The target was the protein Gp11. The starting antibody Fv was modelled against a site made up of a helix near the target's N-terminus and the loops and strand that follow it.

Target sequence: MTEADLYPHLAHLAGGQVYPYVAPLLDGRPSVALPWVVFSLISSVSADVMGGQAESSVSVQIDVYAGTVTQARQIRQDAREAIMLLAPGSVSEMQDYIPENRCYRATLEFQVTV

Starting design: VH: EVQLVESGGGLVQPGGSLRLSCAASGFTFSNLNMHWVRQAPGKGLEWVASIALRNGFTYYADSVKGRFTISADTSKNTAYLQMNSLRAEDTAVYYCARLTPELYYSPEGYWGQGTLVTVSS VL: DIQMTQSPSSLSASVGDRVTITCRASQSISSYLAWYQQKPGKAPKLLIYSGSNLASGVPSRFSGSRSGTDFTLTISSLQPEDFATYYCQQGYYLPYTFGQGTKVEIK

All structures and binding effects described here were computed, not measured. Numbering runs sequentially along each chain and follows no antibody scheme. Binder residues are marked VH or VL, and unmarked residues belong to the target.

At the start, VH N33, VH F57, VH Y59 and VL L94 surrounded Y7 on the target's helix, while VH P101, VL Y32 and VL Y92 gathered around H12 in the following loop.

Round 1 introduced VL Y93L, replacing a CDR-L3 tyrosine that rested against P8 and H9. With this modification, predicted affinity for the target rose, and the variant became the running best. Leucine kept both contacts, and VH N55 gained a hydrogen bond to the backbone of V18. A compact aliphatic side chain may have fitted this stretch of helix more easily, though the local contacts showed no clear cause.

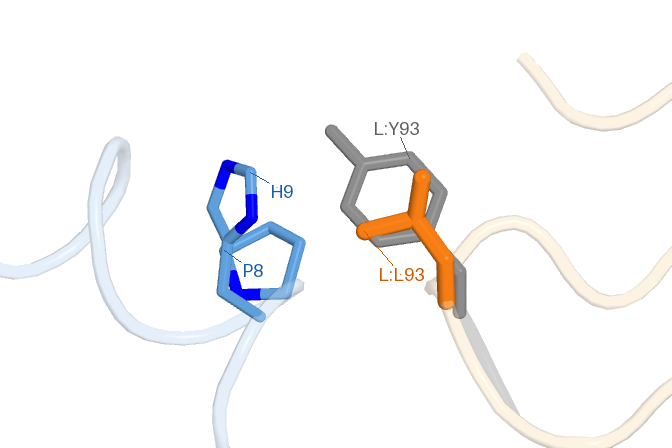
VL Y93L beside P8 and H9, with the old side chain in gray, the new one in orange and target residues in blue. Only one of the repeated predictions is pictured each time, with dashes for its possible hydrogen bonds; the discussion ignores those that don't recur across predictions.

Round 2 combined VH N55T, VH Y105F, VL Y92L and VL L94K. VH N55 had touched V18 and P20, and VH Y105 had lain against A14, G15 and P35. VL Y92 had met H12 and A82, and VL L94 had covered Y7 and P8. The variant was expected to bind far more weakly than the running best and was dropped. It could not be placed reliably on the target. Putting a charged lysine against the rings of Y7 and P8 may have been costly, but that change was not tested alone.

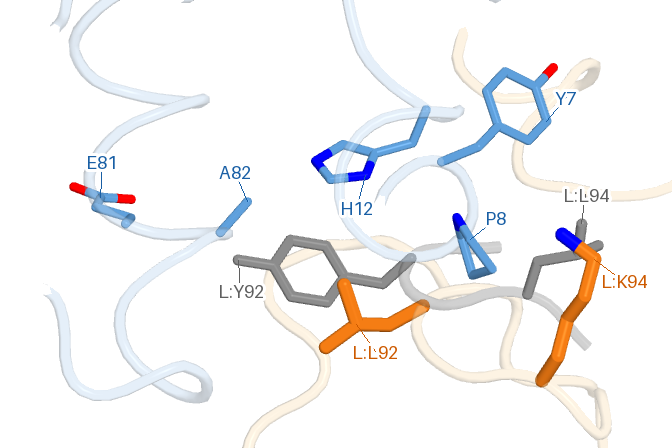
VL Y92L and VL L94K, overlaid on the earlier pose near Y7, P8, H12 and A82.

Round 3 tried VL Y32W alone, enlarging a CDR-L1 ring that leaned on H12. In terms of predicted binding, it was a large step backward, and the running best stood. No dependable binding orientation emerged, so there were no contacts to explain the loss. The bulkier indole may have been hard to accommodate among the neighbours it had in this design.

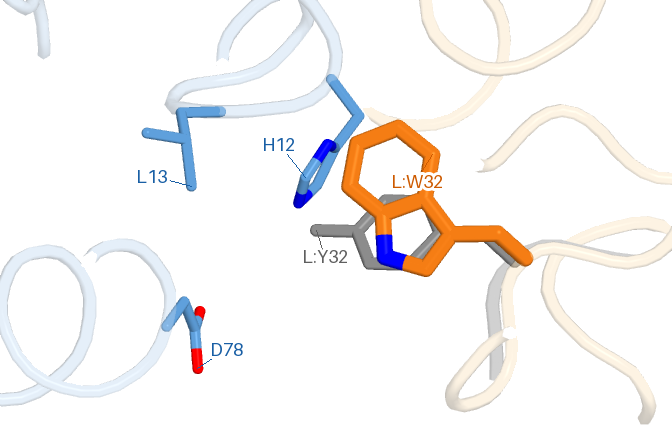
VL Y32W, overlaid on the earlier pose near H12, L13 and D78.

Round 4 made VH N31K, VH N33H, VH Y105F and VL Y32W. VH N31 had grazed Y19, P24 and V32, and VH N33 had hydrogen-bonded to Y7. VH Y105 had touched A14, G15 and P35, and VL Y32 had touched H12. Computed binding worsened sharply, and nothing was kept. The model again found no convincing placement. Since the tryptophan alone had done the same, this revealed little about the VH substitutions, except that they did not compensate.

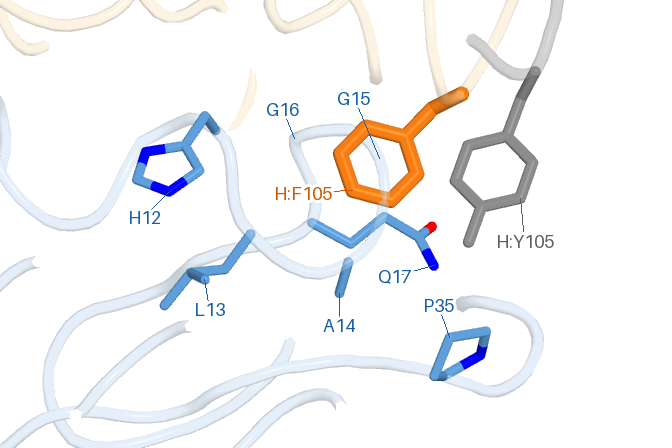
VH Y105F, overlaid on the earlier pose near A14, G15 and P35.

Round 5 brought in VH L32R, VH R54S and VL Y32L. VH L32 had brushed G15 and G16, VH R54 had lain along Y19 and P24, and VL Y32 had flanked H12. With these in place, the binder was predicted to underperform the running best by a wide margin, and it was set aside. Its position on the target was unresolved. Shrinking two contacting side chains may have removed useful surface, although the new arginine could also have contributed.

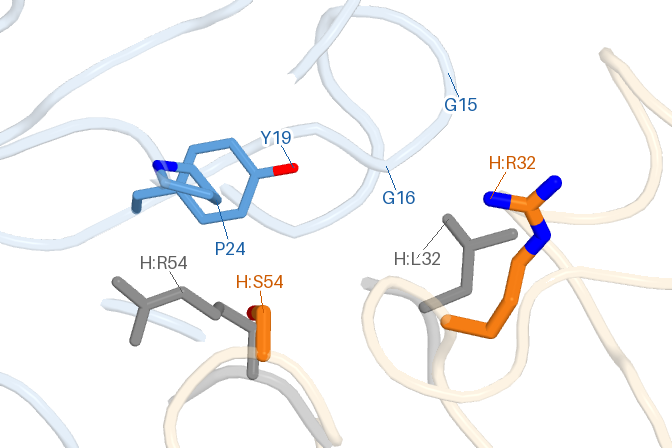
VH R54S and VH L32R, overlaid on the earlier pose near G15, G16, Y19 and P24.

Round 6 tested VH R54P, VH E102A and VH G109F. The arginine had contacted Y19 and P24, the glutamate had only skimmed G15, and the glycine had no lasting contact. The set was notable for improving predicted binding, and all three were carried forward. Proline stayed against Y19, while neither the alanine nor the phenylalanine engaged the target consistently. VH Y104 gained packing and a hydrogen bond with Q74, and VH Y105 lost A14. Proline may have stiffened CDR-H2, or the other two may have repositioned CDR-H3, but the effects could not be separated.

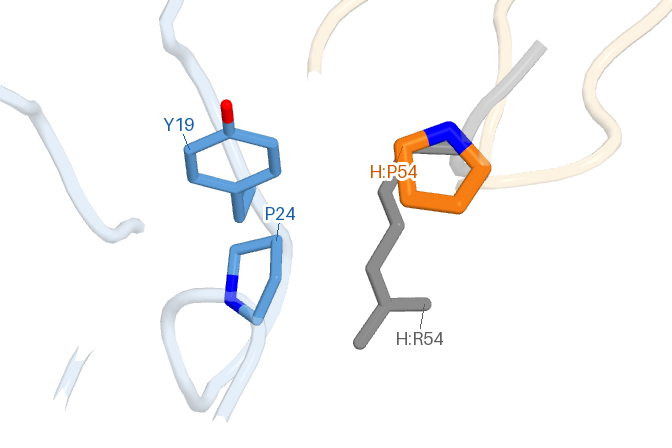
VH R54P with target residues Y19 and P24.

Round 7 applied VH F57Y, VH T100A, VH P101F and VL Y92R. VH F57 had nestled among E3, A4, Y7, P20 and F39. VH T100 had touched G15, VH P101 had grazed H12 and G15, and VL Y92 had met H12 and A82. Through these changes, modelled affinity fell, and the running best was retained. The arginine added hydrogen bonds to the backbones of E81 and A82. However, VH Y57 lost P20 and F39, VH A100 lost G15, VH F101 only brushed H12, and VH Y104 lost its bond to Q74. These losses plausibly outweighed the new polar contacts.

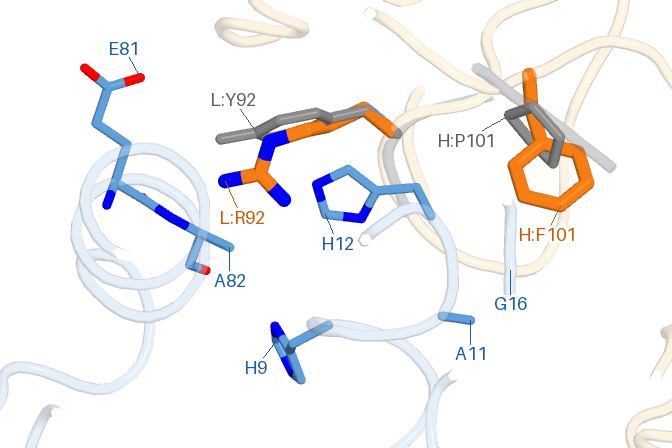
VL Y92R and VH P101F with target residues including H12, E81 and A82.

Round 8 combined VH N55V, VH L103R, VL Y32W and VL Y92F. VH N55 had bonded to the V18 backbone and touched P20, while VH L103 had no regular partner. Both VL tyrosines had lain against H12, with VL Y92 also reaching A82. The variant was expected to bind more strongly than the running best and replaced it.

VH R103 formed salt bridges with D78 and E81, acidic neighbours on a second target helix. VL W32 packed against H12 and D78 and hydrogen-bonded to E81. VL F92 kept the backbone bond to H12 and lay over E81, A82 and L85, while VH V55 retained P20. VH Y104 also reached D78, VL S30 bonded to E81, and VL Y96 bonded to the H12 backbone, though VH F57 lost F39. Fuller engagement of the acidic helix was the likely benefit. The tryptophan that had been so damaging in round 3 was now accommodated, suggesting that its effect depended on the surrounding residues.

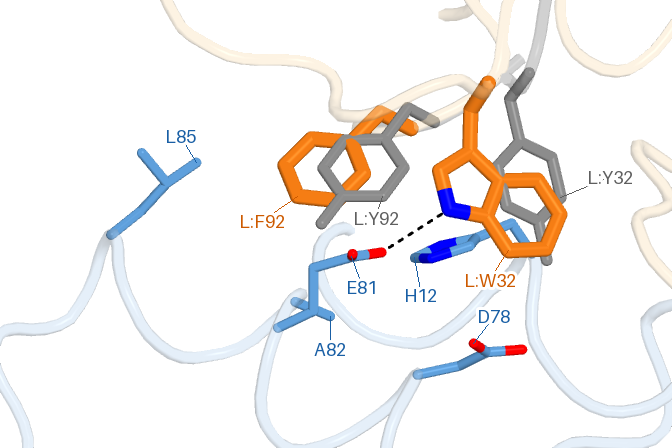
VL Y92F and VL Y32W with H12, D78, E81, A82 and L85.

Round 9 made VH Y105L, replacing a tyrosine that touched G15 and hydrogen-bonded to its backbone. For predicted binding this was neither a gain nor a loss, so the tyrosine stayed. Leucine settled against A14 instead, suggesting that the hydrogen bond was dispensable.

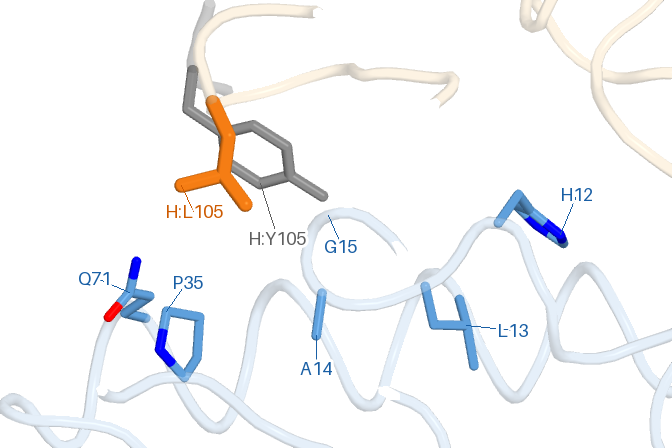
VH Y105L with target residues including A14, G15 and P35.

Round 10 tried VH V55Y, VH F57W, VH Y105K and VL L93M. VH V55 had touched P20, and VH F57 had covered E3, A4, Y7 and P20. VH Y105 had held G15, and VL L93 had met P8 and H9. Computed binding held about level, and the running best was unchanged. Tryptophan added F39, methionine added L85, and the new tyrosine kept P20. Lysine found no stable partner, VH P54 lost Y19 and P24, and VH N31 lost V32. Gains and losses may have cancelled.

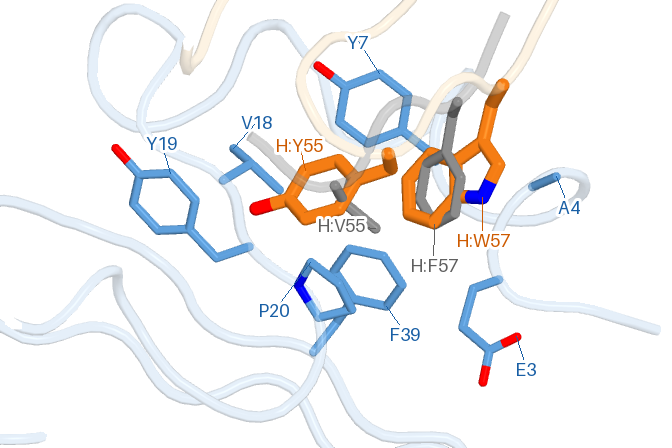
VH F57W and VH V55Y with target residues including Y7, P20 and F39.

Round 11 introduced VH N33D, VH F57N, VH R103K and VH Y104K. The asparagine had bonded to Y7, and the phenylalanine had covered the patch around it. The arginine had paired with D78 and E81, and the tyrosine had contacted Q74 and D78. With these in place, the modelled binder fell far short of the running best and was discarded. It adopted a different orientation, with VH D33 at T68 and T70 and VH N57 bonded to the backbone of target R102. VH K103 kept both salt bridges, but VH K104 sat near the like-charged R80. Losing two aromatic anchors probably helped to undo the earlier arrangement.

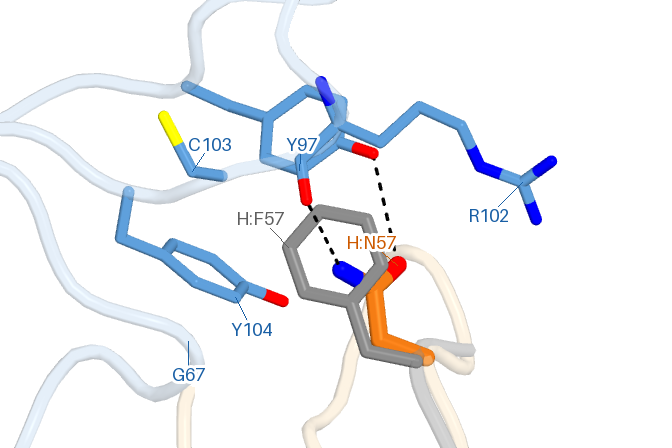
VH F57N near target G67, R102 and Y104, with the earlier binder overlaid on the variant's pose.

Round 12 tested VH T100G, removing a CDR-H3 side chain that rested on G15. It was instructive because it hardly moved predicted binding, and it was not adopted. Glycine made no persistent contact, so the threonine's touch on this loop probably contributed little.

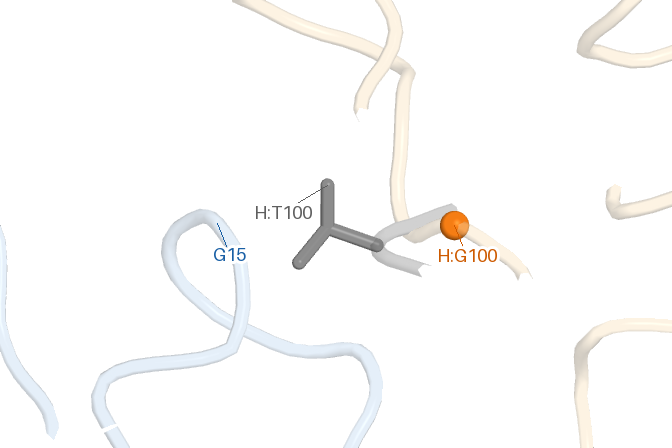
VH T100G beside G15.

Round 13 applied VH N33D, VH F57H, VL S30D and VL G91L. VH N33 and VH F57 had both engaged Y7, VL S30 had hydrogen-bonded to E81, and VL G91 had just reached H12. So modified, the binder's predicted affinity fell steeply, and the running best stood. No trustworthy complex was obtained. An aspartate facing E81 would be expected to repel it, and the other changes may have disturbed the fit around Y7 and H12.

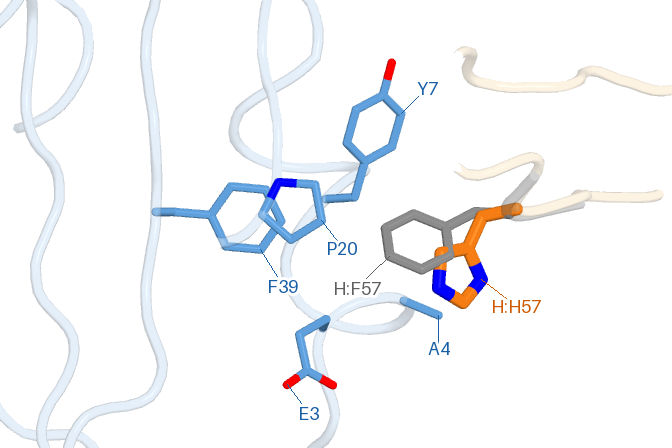
VH F57H, overlaid on the earlier pose near E3, A4, Y7, P20 and F39.

Round 14 restored three starting residues through VH V55N, VL W32Y and VL L93Y. The valine had touched P20, the tryptophan had spanned H12, D78 and E81, and the leucine had met P8 and H9. The variant was expected to bind more weakly than the running best and was not kept. VH N55 and VL Y93 preserved their positions' contacts, but VL Y32 reached only H12. Its lost hold on the acidic helix was the most visible explanation, though not an isolated one.

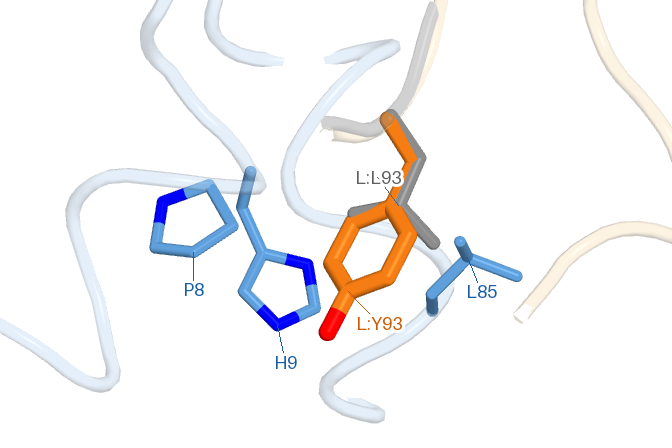
VL L93Y with P8, H9 and L85.

Round 15 made VH N31V in CDR-H1, where asparagine touched Y19, P24 and V32 and bonded to Y19 through its own backbone. In predicted binding, this was no real advance or setback, and the asparagine stayed. Valine stopped packing against Y19 but kept the other contacts. The swap was presumably tolerated because the hydrogen bond needed no particular side chain.

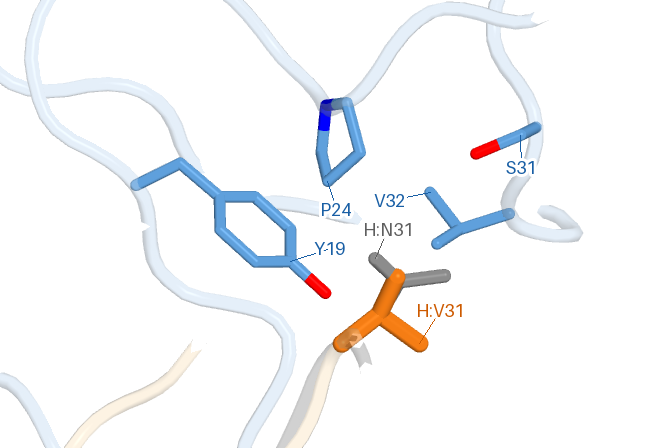
VH N31V with target Y19, P24, S31 and V32.

Round 16 combined VH L32K, VH V55F and VL A55D. The leucine had skimmed G15, G16 and Q17, the valine had touched P20, and the alanine had no consistent contact. Computed binding held roughly steady, and none was carried forward. Phenylalanine spread over Y7, Y19 and P20, lysine only grazed the loop, and aspartate found no partner. The extra packing may have added little, or been offset by the new charges.

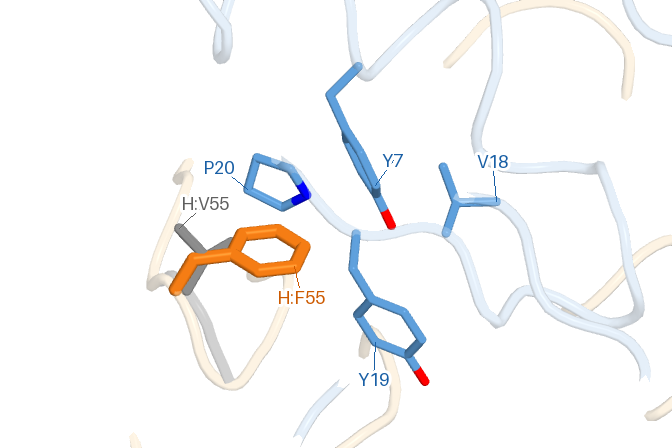
VH V55F with Y7, V18, Y19 and P20.

The best design overall came from round 8. It carried VH R54P, VH N55V, VH E102A, VH L103R, VH G109F, VL Y32W, VL Y92F and VL Y93L. It was predicted to bind far better than the start, and its interface was modelled with confidence.

Final design: VH: EVQLVESGGGLVQPGGSLRLSCAASGFTFSNLNMHWVRQAPGKGLEWVASIALPVGFTYYADSVKGRFTISADTSKNTAYLQMNSLRAEDTAVYYCARLTPARYYSPEFYWGQGTLVTVSS VL: DIQMTQSPSSLSASVGDRVTITCRASQSISSWLAWYQQKPGKAPKLLIYSGSNLASGVPSRFSGSRSGTDFTLTISSLQPEDFATYYCQQGFLLPYTFGQGTKVEIK

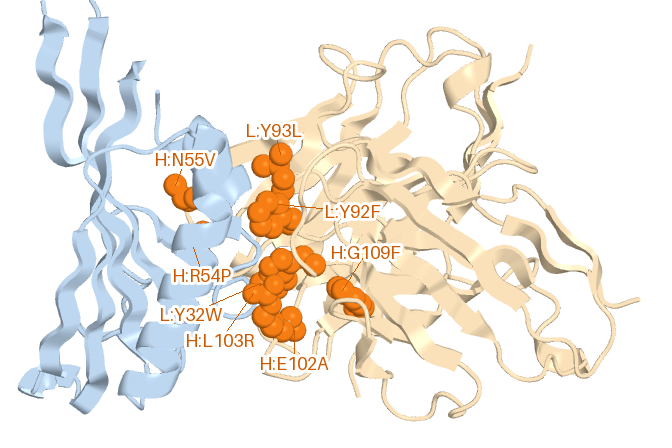
The final complex, with Gp11 in pale blue, the binder in pale orange and side chains that differ from the start as orange spheres.

Taken together, the predictions favored a binder that gripped both helices and H12 between them. Around Y7 and P8, they favored a neutral hydrogen-bonding residue at VH 33, a large hydrophobic ring at VH 57, tyrosine at VH 59 and aliphatic side chains at VL 93 and VL 94. Nonpolar residues at VH 54 and VH 55 covered nearby Y19 and P20. At D78 and E81, the favored combination was arginine at VH 103, supported by hydrogen-bond donors at VH Y104, VL S30 and VL W32, with VL F92 extending to A82 and L85. There appeared to be more freedom at VH 31, VH 100 and VH 105, and room for aromatics at VH 55.

The predictions argued against installing VL W32 without its accompanying changes. With less certainty, because these substitutions came in groups, they also disfavored replacing VH N33, placing smaller polar residues at VH 57, putting lysine at VL 94 or VH 104, and setting an acidic side chain opposite E81.